# Fitting a nanobody to a RelE/ParE family toxin

How does a binder grip a surface where greasy side chains sit among charged ones? Covering the greasy parts is favorable, but burying a charge without a partner is costly. That is the problem at this largely helical site on a bacterial RelE/ParE family toxin from a type II toxin-antitoxin system.

Target sequence: MEVRLHPLARSELARAPMGERRAIANAIDKLAVSGAQLAYSHSSAVQGASGLRELRPRAGRSPWRAFYRRAGEMLVVAAIGPEAQADPRGFRRAVEDALARLTESSD

Starting nanobody: QLQLVETGGGLVKPGGSLRLSCVVSGFFSSIFPMAWVRQAPGKELEWVSSIDLEEGKTYYEDSVKGRFTISTDNAKNTLYLQMSSLKPEDTAVYYCARLLFSPSDANYWGQGTQVTVSS

A model of the two together, with the target as the first chain:
């Protein structure tokens, strides 16, 4: 299944530490293979954000998350941010950013 | 899972041309840039050219600019490097690589193809 990065998520990923960029890239590759059926512990639903999922690098062992949603026949990664227990405020900001970006990027 | 296989290398005289191909197999994601990187005998790896697959934007090392052209054929999942006006200093093993947004940070490599520019 095709996976795309929102331009702002691409910028966020580019700023991640090298080891975490590799981990997130590997997780995106798994998402591309499995599509919308990617299971826990590699993906989980985001509570209170209909349709939004968090991609979990290293099966959740990374403190980083990629937030994505299906858009037609594609999956769009809309934000990169921290996992909720590591940084609850950063997590909420990343979820809000992802939802806003997904709403505004309906081309 | 992602595999990169380079072909098209060979022996060519100065001023000649070659077209390198890199066939990408396995799953594919257009998020990450693809690149050509070379290593001359006894030298370090040198980034040559890269392409942003989402926007098609191309980048070149100064010494090859105007002589080399990177391109893709999405229908064939193939990356190309068209090399023209070849010089002896272009002699190297040429690798196809997938970058992680830095010329020095790649997570997939091919096995390389030899290009020799000699009289």
């Amino acid at each position: 299944m095709e996976v795309r990065l929102h331009p702002l998520a691409r910028s966020e990923l580019a700023r991640a530490p090298m080891g975490e960029r590799r981990a997130i890239a590997n997780a995106i590759d798994k998402l591309a293979v499995s599509g919308a059926q990617l299971a826990y512990s590699h993906s989980s639903a985001v509570q209170g954000a209909s349709g939004l999922r968090e991609l979990r690098p290293r099966a959740g062992r990374s403190p980083w998350r990629a937030f994505y949603r299906r858009a037609g026949e594609m999956l769009v990664v809309a934000a990169i941010g921290p996992e909720a227990q590591a940084d609850p405020r950063g997590f909420r900001r990343a979820v809000e950013d992802a939802l806003a970006r997904l709403t505004e990027s309906s081309d | 899972q992602l595999q990169l296989v380079e072909t098209g290398g060979g022996l060519v005289k100065p001023g000649g041309s070659l077209r390198l191909s890199c066939v990408v197999s396995g799953f594919f994601s257009s998020i990450f840039p693809m690149a050509w990187v070379r290593q001359a005998p006894g030298k370090e790896l040198e980034w040559v050219s890269s392409i942003d697959l989402e926007e098609g934007k191309t980048y070149y090392e100064d010494s090859v600019k105007g002589r080399f052209t990177i391109s893709t054929d999405n229908a064939k999942n193939t990356l190309y490097l068209q090399m023209s006006s070849l010089k002896p200093e272009d002699t190297a093993v040429y690798y196809c690589a997938r970058l992680l947004f830095s010329p020095s940070d790649a997570n997939y490599w091919g096995q390389g193809t030899q290009v020799t520019v000699s009289s």

All structures and binding effects here are computed predictions, not experimental findings. Residues are numbered sequentially along each chain, not by an antibody scheme. Each design adds a mutation to the parent sequence, meaning the best design so far.

1. Problem: The binder's Ser29, in the CDR1 loop, only grazes target Val3, Ile28 and Asp29. What is your call on serine 29 to leucine: keep, cut or indifferent? Solution: Cut; predicted binding is far worse. No reliable pose emerges, though one guess is that leucine lacks room.

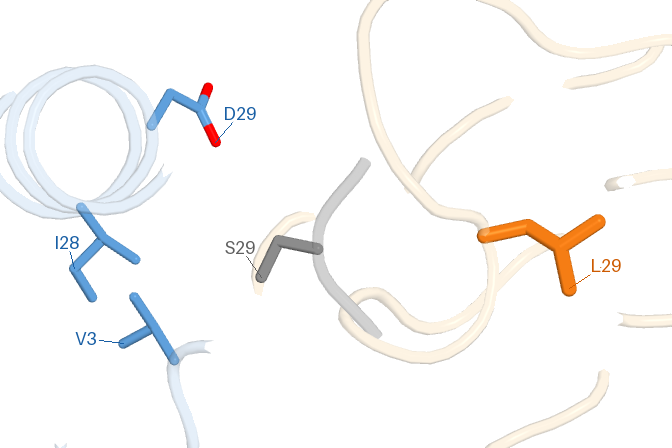
Serine 29 (gray) to leucine (orange), laid onto the parent's pose, with target Val3, Ile28 and Asp29 (blue). Throughout, dashed lines are the polar contacts of just the one model drawn; the discussion ignores those that don't recur across predictions.

2. Problem: Arg98, in CDR3, forms a salt bridge with target Asp29. Is a colleague right that arginine 98 to tyrosine weakens binding? Solution: Yes, the prediction is far weaker. The variant's placement is uncertain, but neutral tyrosine presumably cannot replace the charge pairing.

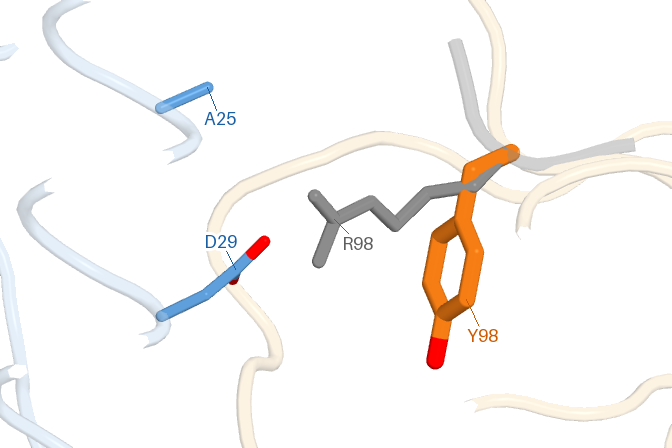
Arginine 98 to tyrosine, laid onto the parent's pose, with target Ala25 and Asp29.

3. Problem: Back at binder Ser29, beside target Val3, Ile28 and Asp29, the claim is that serine 29 to arginine leaves binding about equal. True or false? Solution: False; modelled binding is worse, with no dependable pose. Greasy and charged replacements both lose, suggesting that size is the trouble.

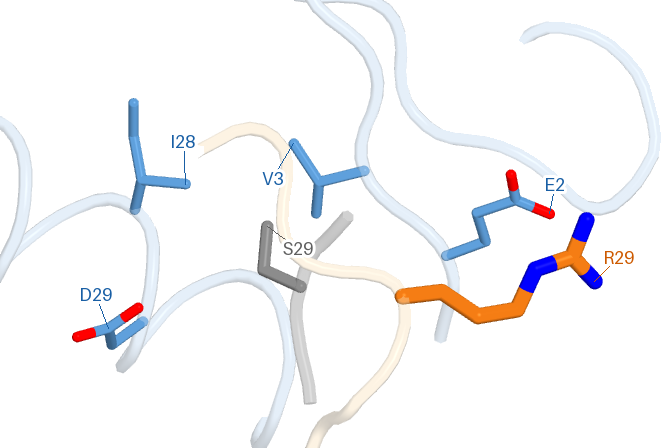
Serine 29 to arginine, laid onto the parent's pose, with target Glu2, Val3, Ile28 and Asp29.

4. Problem: Asn107, in CDR3, brushes target Arg22, Ala25 and Asn26. Should we expect asparagine 107 to isoleucine to boost binding? Solution: No, expect a decline. The new contacts are uncertain, but this fairly polar spot may suit an amide better than a branched hydrocarbon.

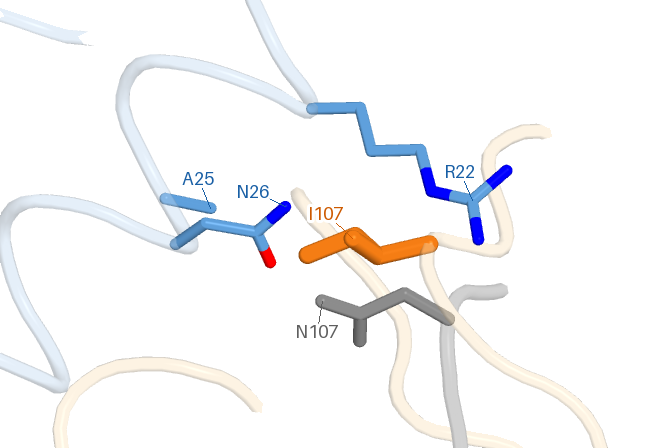
Asparagine 107 to isoleucine, with target Arg22, Ala25 and Asn26.

5. Problem: Asp105, in CDR3, rests against target Met18 and forms salt bridges with Arg21 and Arg22. Is binding better with aspartate 105 to phenylalanine? Solution: No, it is predicted to be about the same, so aspartate stays. The ring lies against Met18 and Arg22, perhaps making up for the lost bridges.

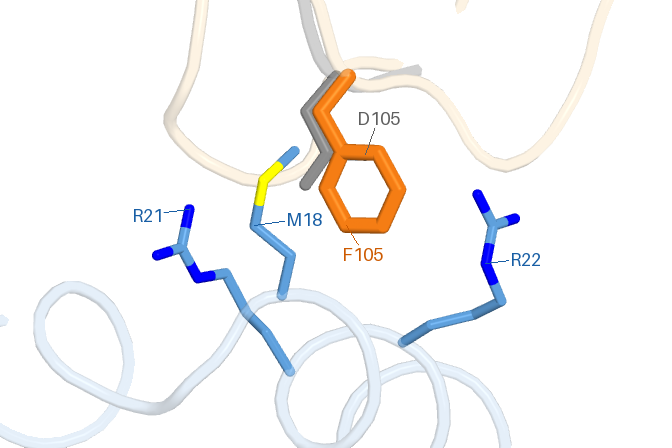
Aspartate 105 to phenylalanine, with target Met18, Arg21 and Arg22.

6. Problem: Phe27, in CDR1, leans on target Asp29 and Val33. Keep, cut or indifferent for phenylalanine 27 to asparagine? Solution: Cut; computed binding worsens. No trustworthy pose results, but a small amide probably cannot cover the same surface as the ring.

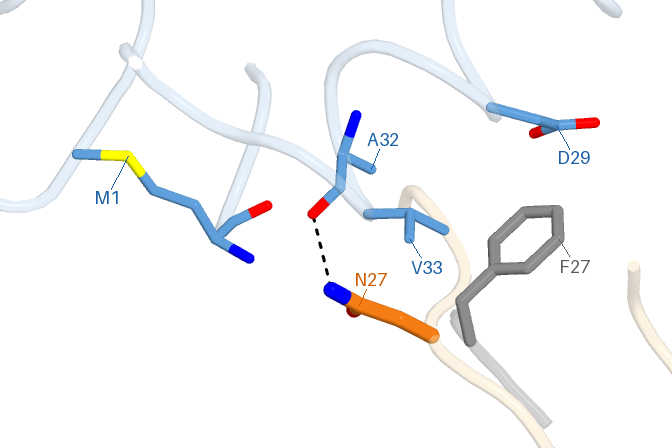
Phenylalanine 27 to asparagine, with target Met1, Asp29, Ala32 and Val33.

7. Problem: Tyr108, in CDR3, just reaches target Asp29. Is it true that tyrosine 108 to valine makes a poorer binder? Solution: No, predicted binding is comparable, and tyrosine stays. Valine makes no lasting contact. Binder Phe101 gains contact with target Arg21 while binder Asp52 loses its salt bridge to target Arg10, shifts that may cancel.

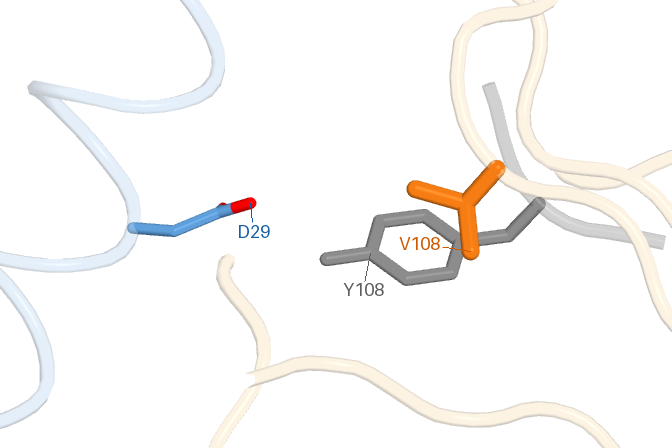
Tyrosine 108 to valine, with target Asp29.

8. Problem: Leu53, in CDR2, has no lasting contact with the target. True or false: leucine 53 to aspartate leaves binding about equal? Solution: False; predicted binding is better, and Asp53 joins the parent sequence. It makes no lasting contact either, but its neighbor Glu55 gains a salt bridge to target Arg10, while binder Glu54 goes from bridging that arginine to resting against it. A more negative loop may suit Arg10, though the contacts do not clearly explain the gain.

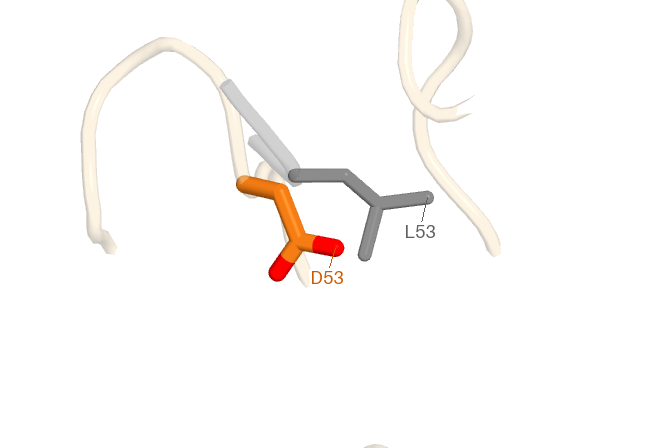
Leucine 53 to aspartate, with no target residue close enough to draw.

9. Problem: Ile31, in CDR1, sits against target Val3 and Leu5 and has a backbone hydrogen bond to Arg10. Should we expect a boost from isoleucine 31 to tyrosine? Solution: Yes, a large one is predicted, and Tyr31 joins the parent sequence. It keeps those contacts, reaches target Ile28 and Ala32, and hydrogen bonds to Asp29. The ring probably fills out a hydrophobic patch while its hydroxyl meets the charge at the edge. Other binder residues adjust: Phe27 moves from target Ala32 to Asp29, Phe28 meets target Glu2, Leu100 meets target Ala25, and Tyr108 loses a hydrogen bond to target Asp29.

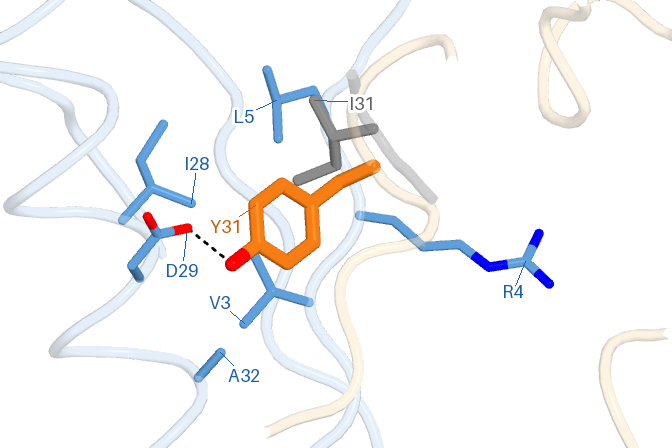
Isoleucine 31 to tyrosine, with target Val3, Arg4, Leu5, Ile28, Asp29 and Ala32.

10. Problem: Leu100, in CDR3, nestles against target Arg22 and Ala25. Does the nanobody bind better with leucine 100 to aspartate? Solution: No, modelled binding is far worse, and no reliable pose emerges. Despite the nearby arginine, this spot probably needs nonpolar packing and penalizes a buried charge.

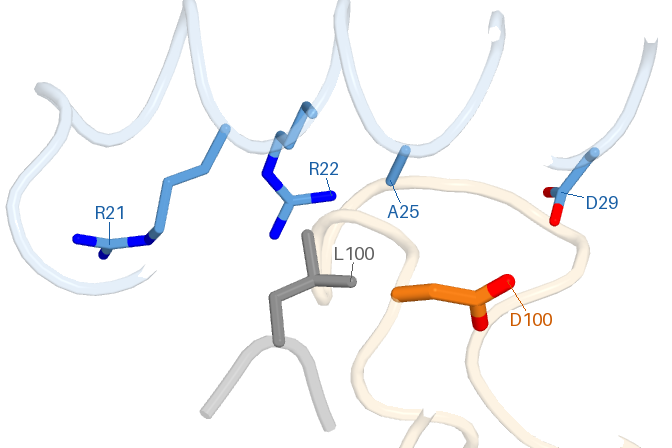
Leucine 100 to aspartate, laid onto the parent's pose, with target Arg21, Arg22, Ala25 and Asp29.

11. Problem: Phe101, in CDR3, covers target Arg10, Leu13 and Ala14. Is phenylalanine 101 to glutamine one to keep, cut or shrug at? Solution: Cut; predicted binding falls sharply. Glutamine touches target Ala14 and Arg21 but leaves Arg10 and Leu13. The lost aromatic packing apparently outweighs new contacts from binder Tyr31 to target Asp29 and binder Phe32 to target Leu5.

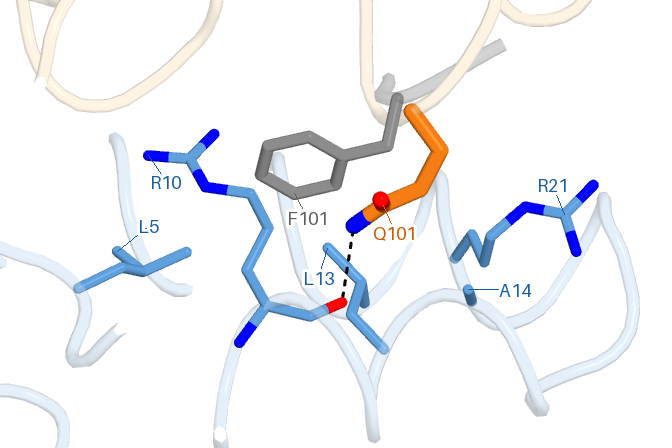
Phenylalanine 101 to glutamine, with target Leu5, Arg10, Leu13, Ala14 and Arg21.

12. Problem: In the current parent sequence, CDR2's Glu55 only skims target Arg10. Is a colleague right that glutamate 55 to leucine weakens binding? Solution: No, computed binding is comparable, and glutamate stays. Leucine also skims Arg10, suggesting a peripheral position. Binder Phe28 loses target Glu2 and binder Tyr31 loses its backbone bond to Arg10, at no evident cost.

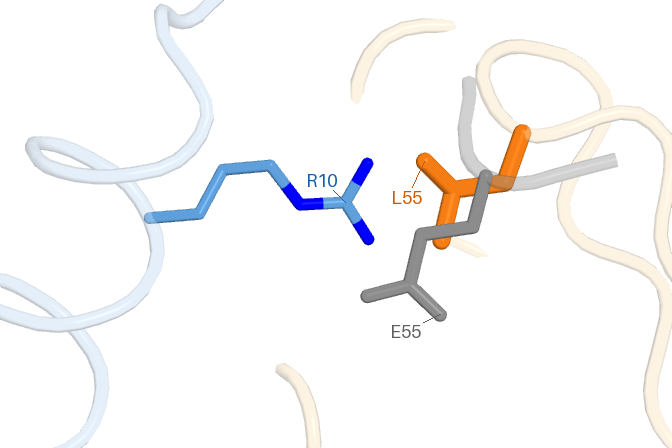
Glutamate 55 to leucine, with target Arg10.

13. Problem: Binder Tyr31 spans target Val3, Leu5, Ile28 and Ala32, with hydrogen bonds to Arg10 and Asp29. True or false: tyrosine 31 to leucine binds about equally well? Solution: False; the prediction is far worse. Leucine touches target Val3, Arg4 and Leu5 and keeps the backbone bond to Arg10. Binder Leu100 gains a backbone bond to target Arg21, and binder Phe28 loses target Glu2. Like isoleucine, leucine misses Ile28, Asp29 and Ala32, which likely explains the drop.

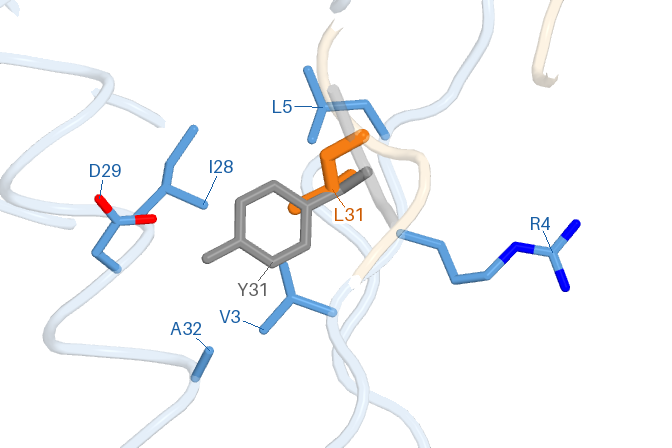
Tyrosine 31 to leucine, with target Val3, Arg4, Leu5, Ile28, Asp29 and Ala32.

14. Problem: Binder Phe27 lies against target Asp29 and Val33. Should phenylalanine 27 to arginine boost binding? Solution: No, expect a steep decline. Arginine settles on target Met1 without pairing with Asp29. Binder Phe28 loses target Glu2 and binder Tyr31 loses its backbone bond to target Arg10, but both losses are tolerated in design 12, so the missing ring is the likelier cause.

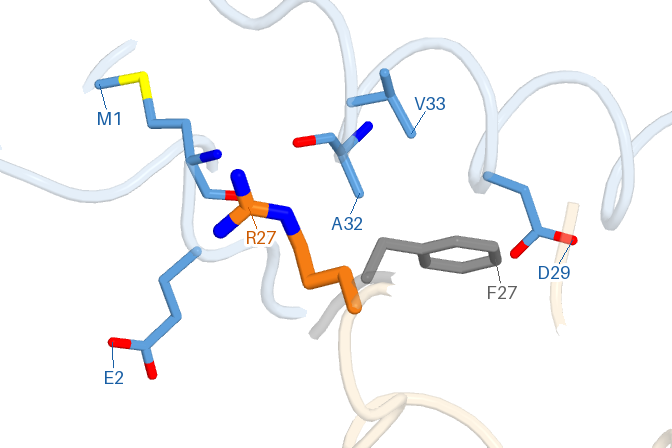
Phenylalanine 27 to arginine, with target Met1, Glu2, Asp29, Ala32 and Val33.

15. Problem: Binder Glu55 makes only glancing contact with target Arg10. Is binding better with glutamate 55 to serine? Solution: No, modelled binding is about the same, so glutamate stays. Serine has no persistent contact, again suggesting that this side chain matters little.

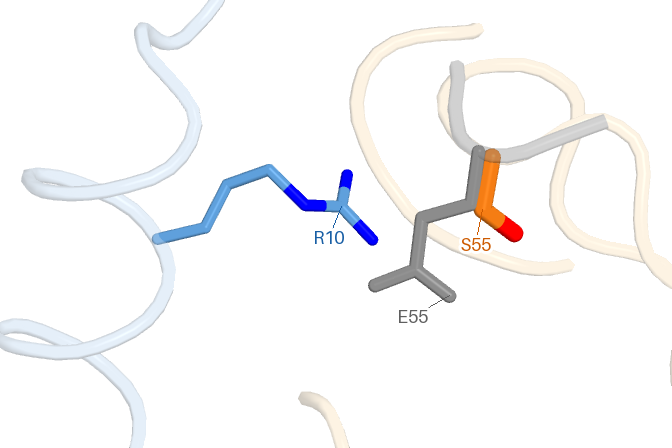
Glutamate 55 to serine, with target Arg10.

16. Problem: With Asp53 and Tyr31 in the binder, its Phe27 still rests on target Asp29 and Val33. Keep, cut or indifferent for phenylalanine 27 to asparagine in this setting? Solution: Cut; predicted binding is far worse. Asparagine merely grazes target Ala32 and Val33. Binder Phe32 gains target Leu5, but Phe28 loses target Glu2 and Phe101 loses target Arg10 and Leu13. The ring may help seat the wider interface.

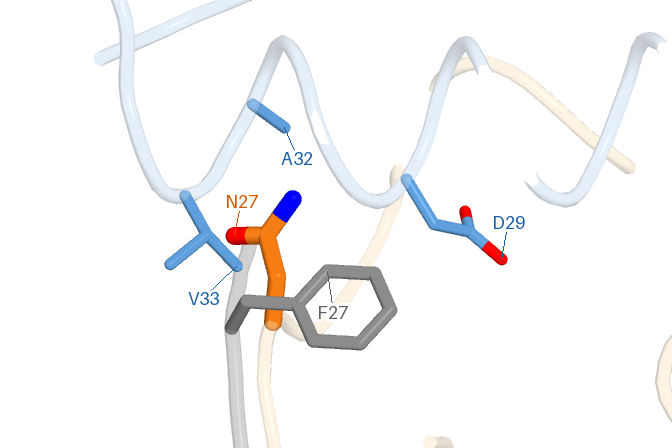
Phenylalanine 27 to asparagine, with target Asp29, Ala32 and Val33.

The best design combines leucine 53 to aspartate with isoleucine 31 to tyrosine. It is predicted to bind far better than the starting nanobody, with moderate confidence in the modelled interface.

Final sequence: QLQLVETGGGLVKPGGSLRLSCVVSGFFSSYFPMAWVRQAPGKELEWVSSIDDEEGKTYYEDSVKGRFTISTDNAKNTLYLQMSSLKPEDTAVYYCARLLFSPSDANYWGQGTQVTVSS

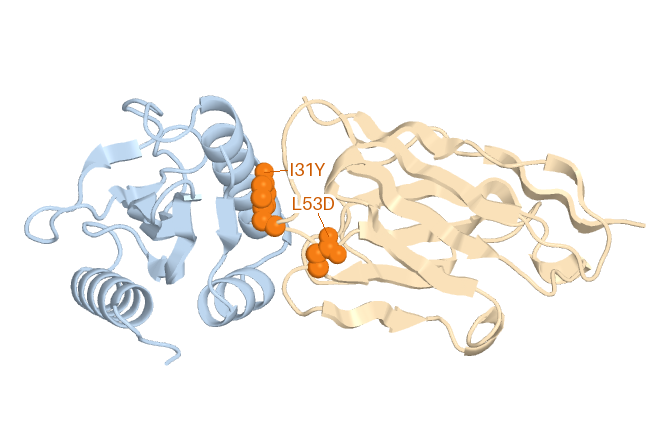
The final complex, with the target pale blue, the binder pale orange, and binder Tyr31 and Asp53 as orange spheres.

What does this target want? The predictions favor aromatic packing bordered by matched charges. On the binder, that means tyrosine at 31 to span the hydrophobic patch and hydrogen bond to target Asp29, phenylalanine at 27 and 101, nonpolar leucine at 100, and arginine at 98 to pair with Asp29. They also favor aspartate at 53, in the acidic loop facing target Arg10, while binder positions 55, 105 and 108 tolerate the replacements tried. They argue against bulk at 29, isoleucine at 107, shorter aliphatic side chains at 31, losing the charge at 98, and polar or charged replacements at 27, 100 and 101, even with an opposite charge nearby.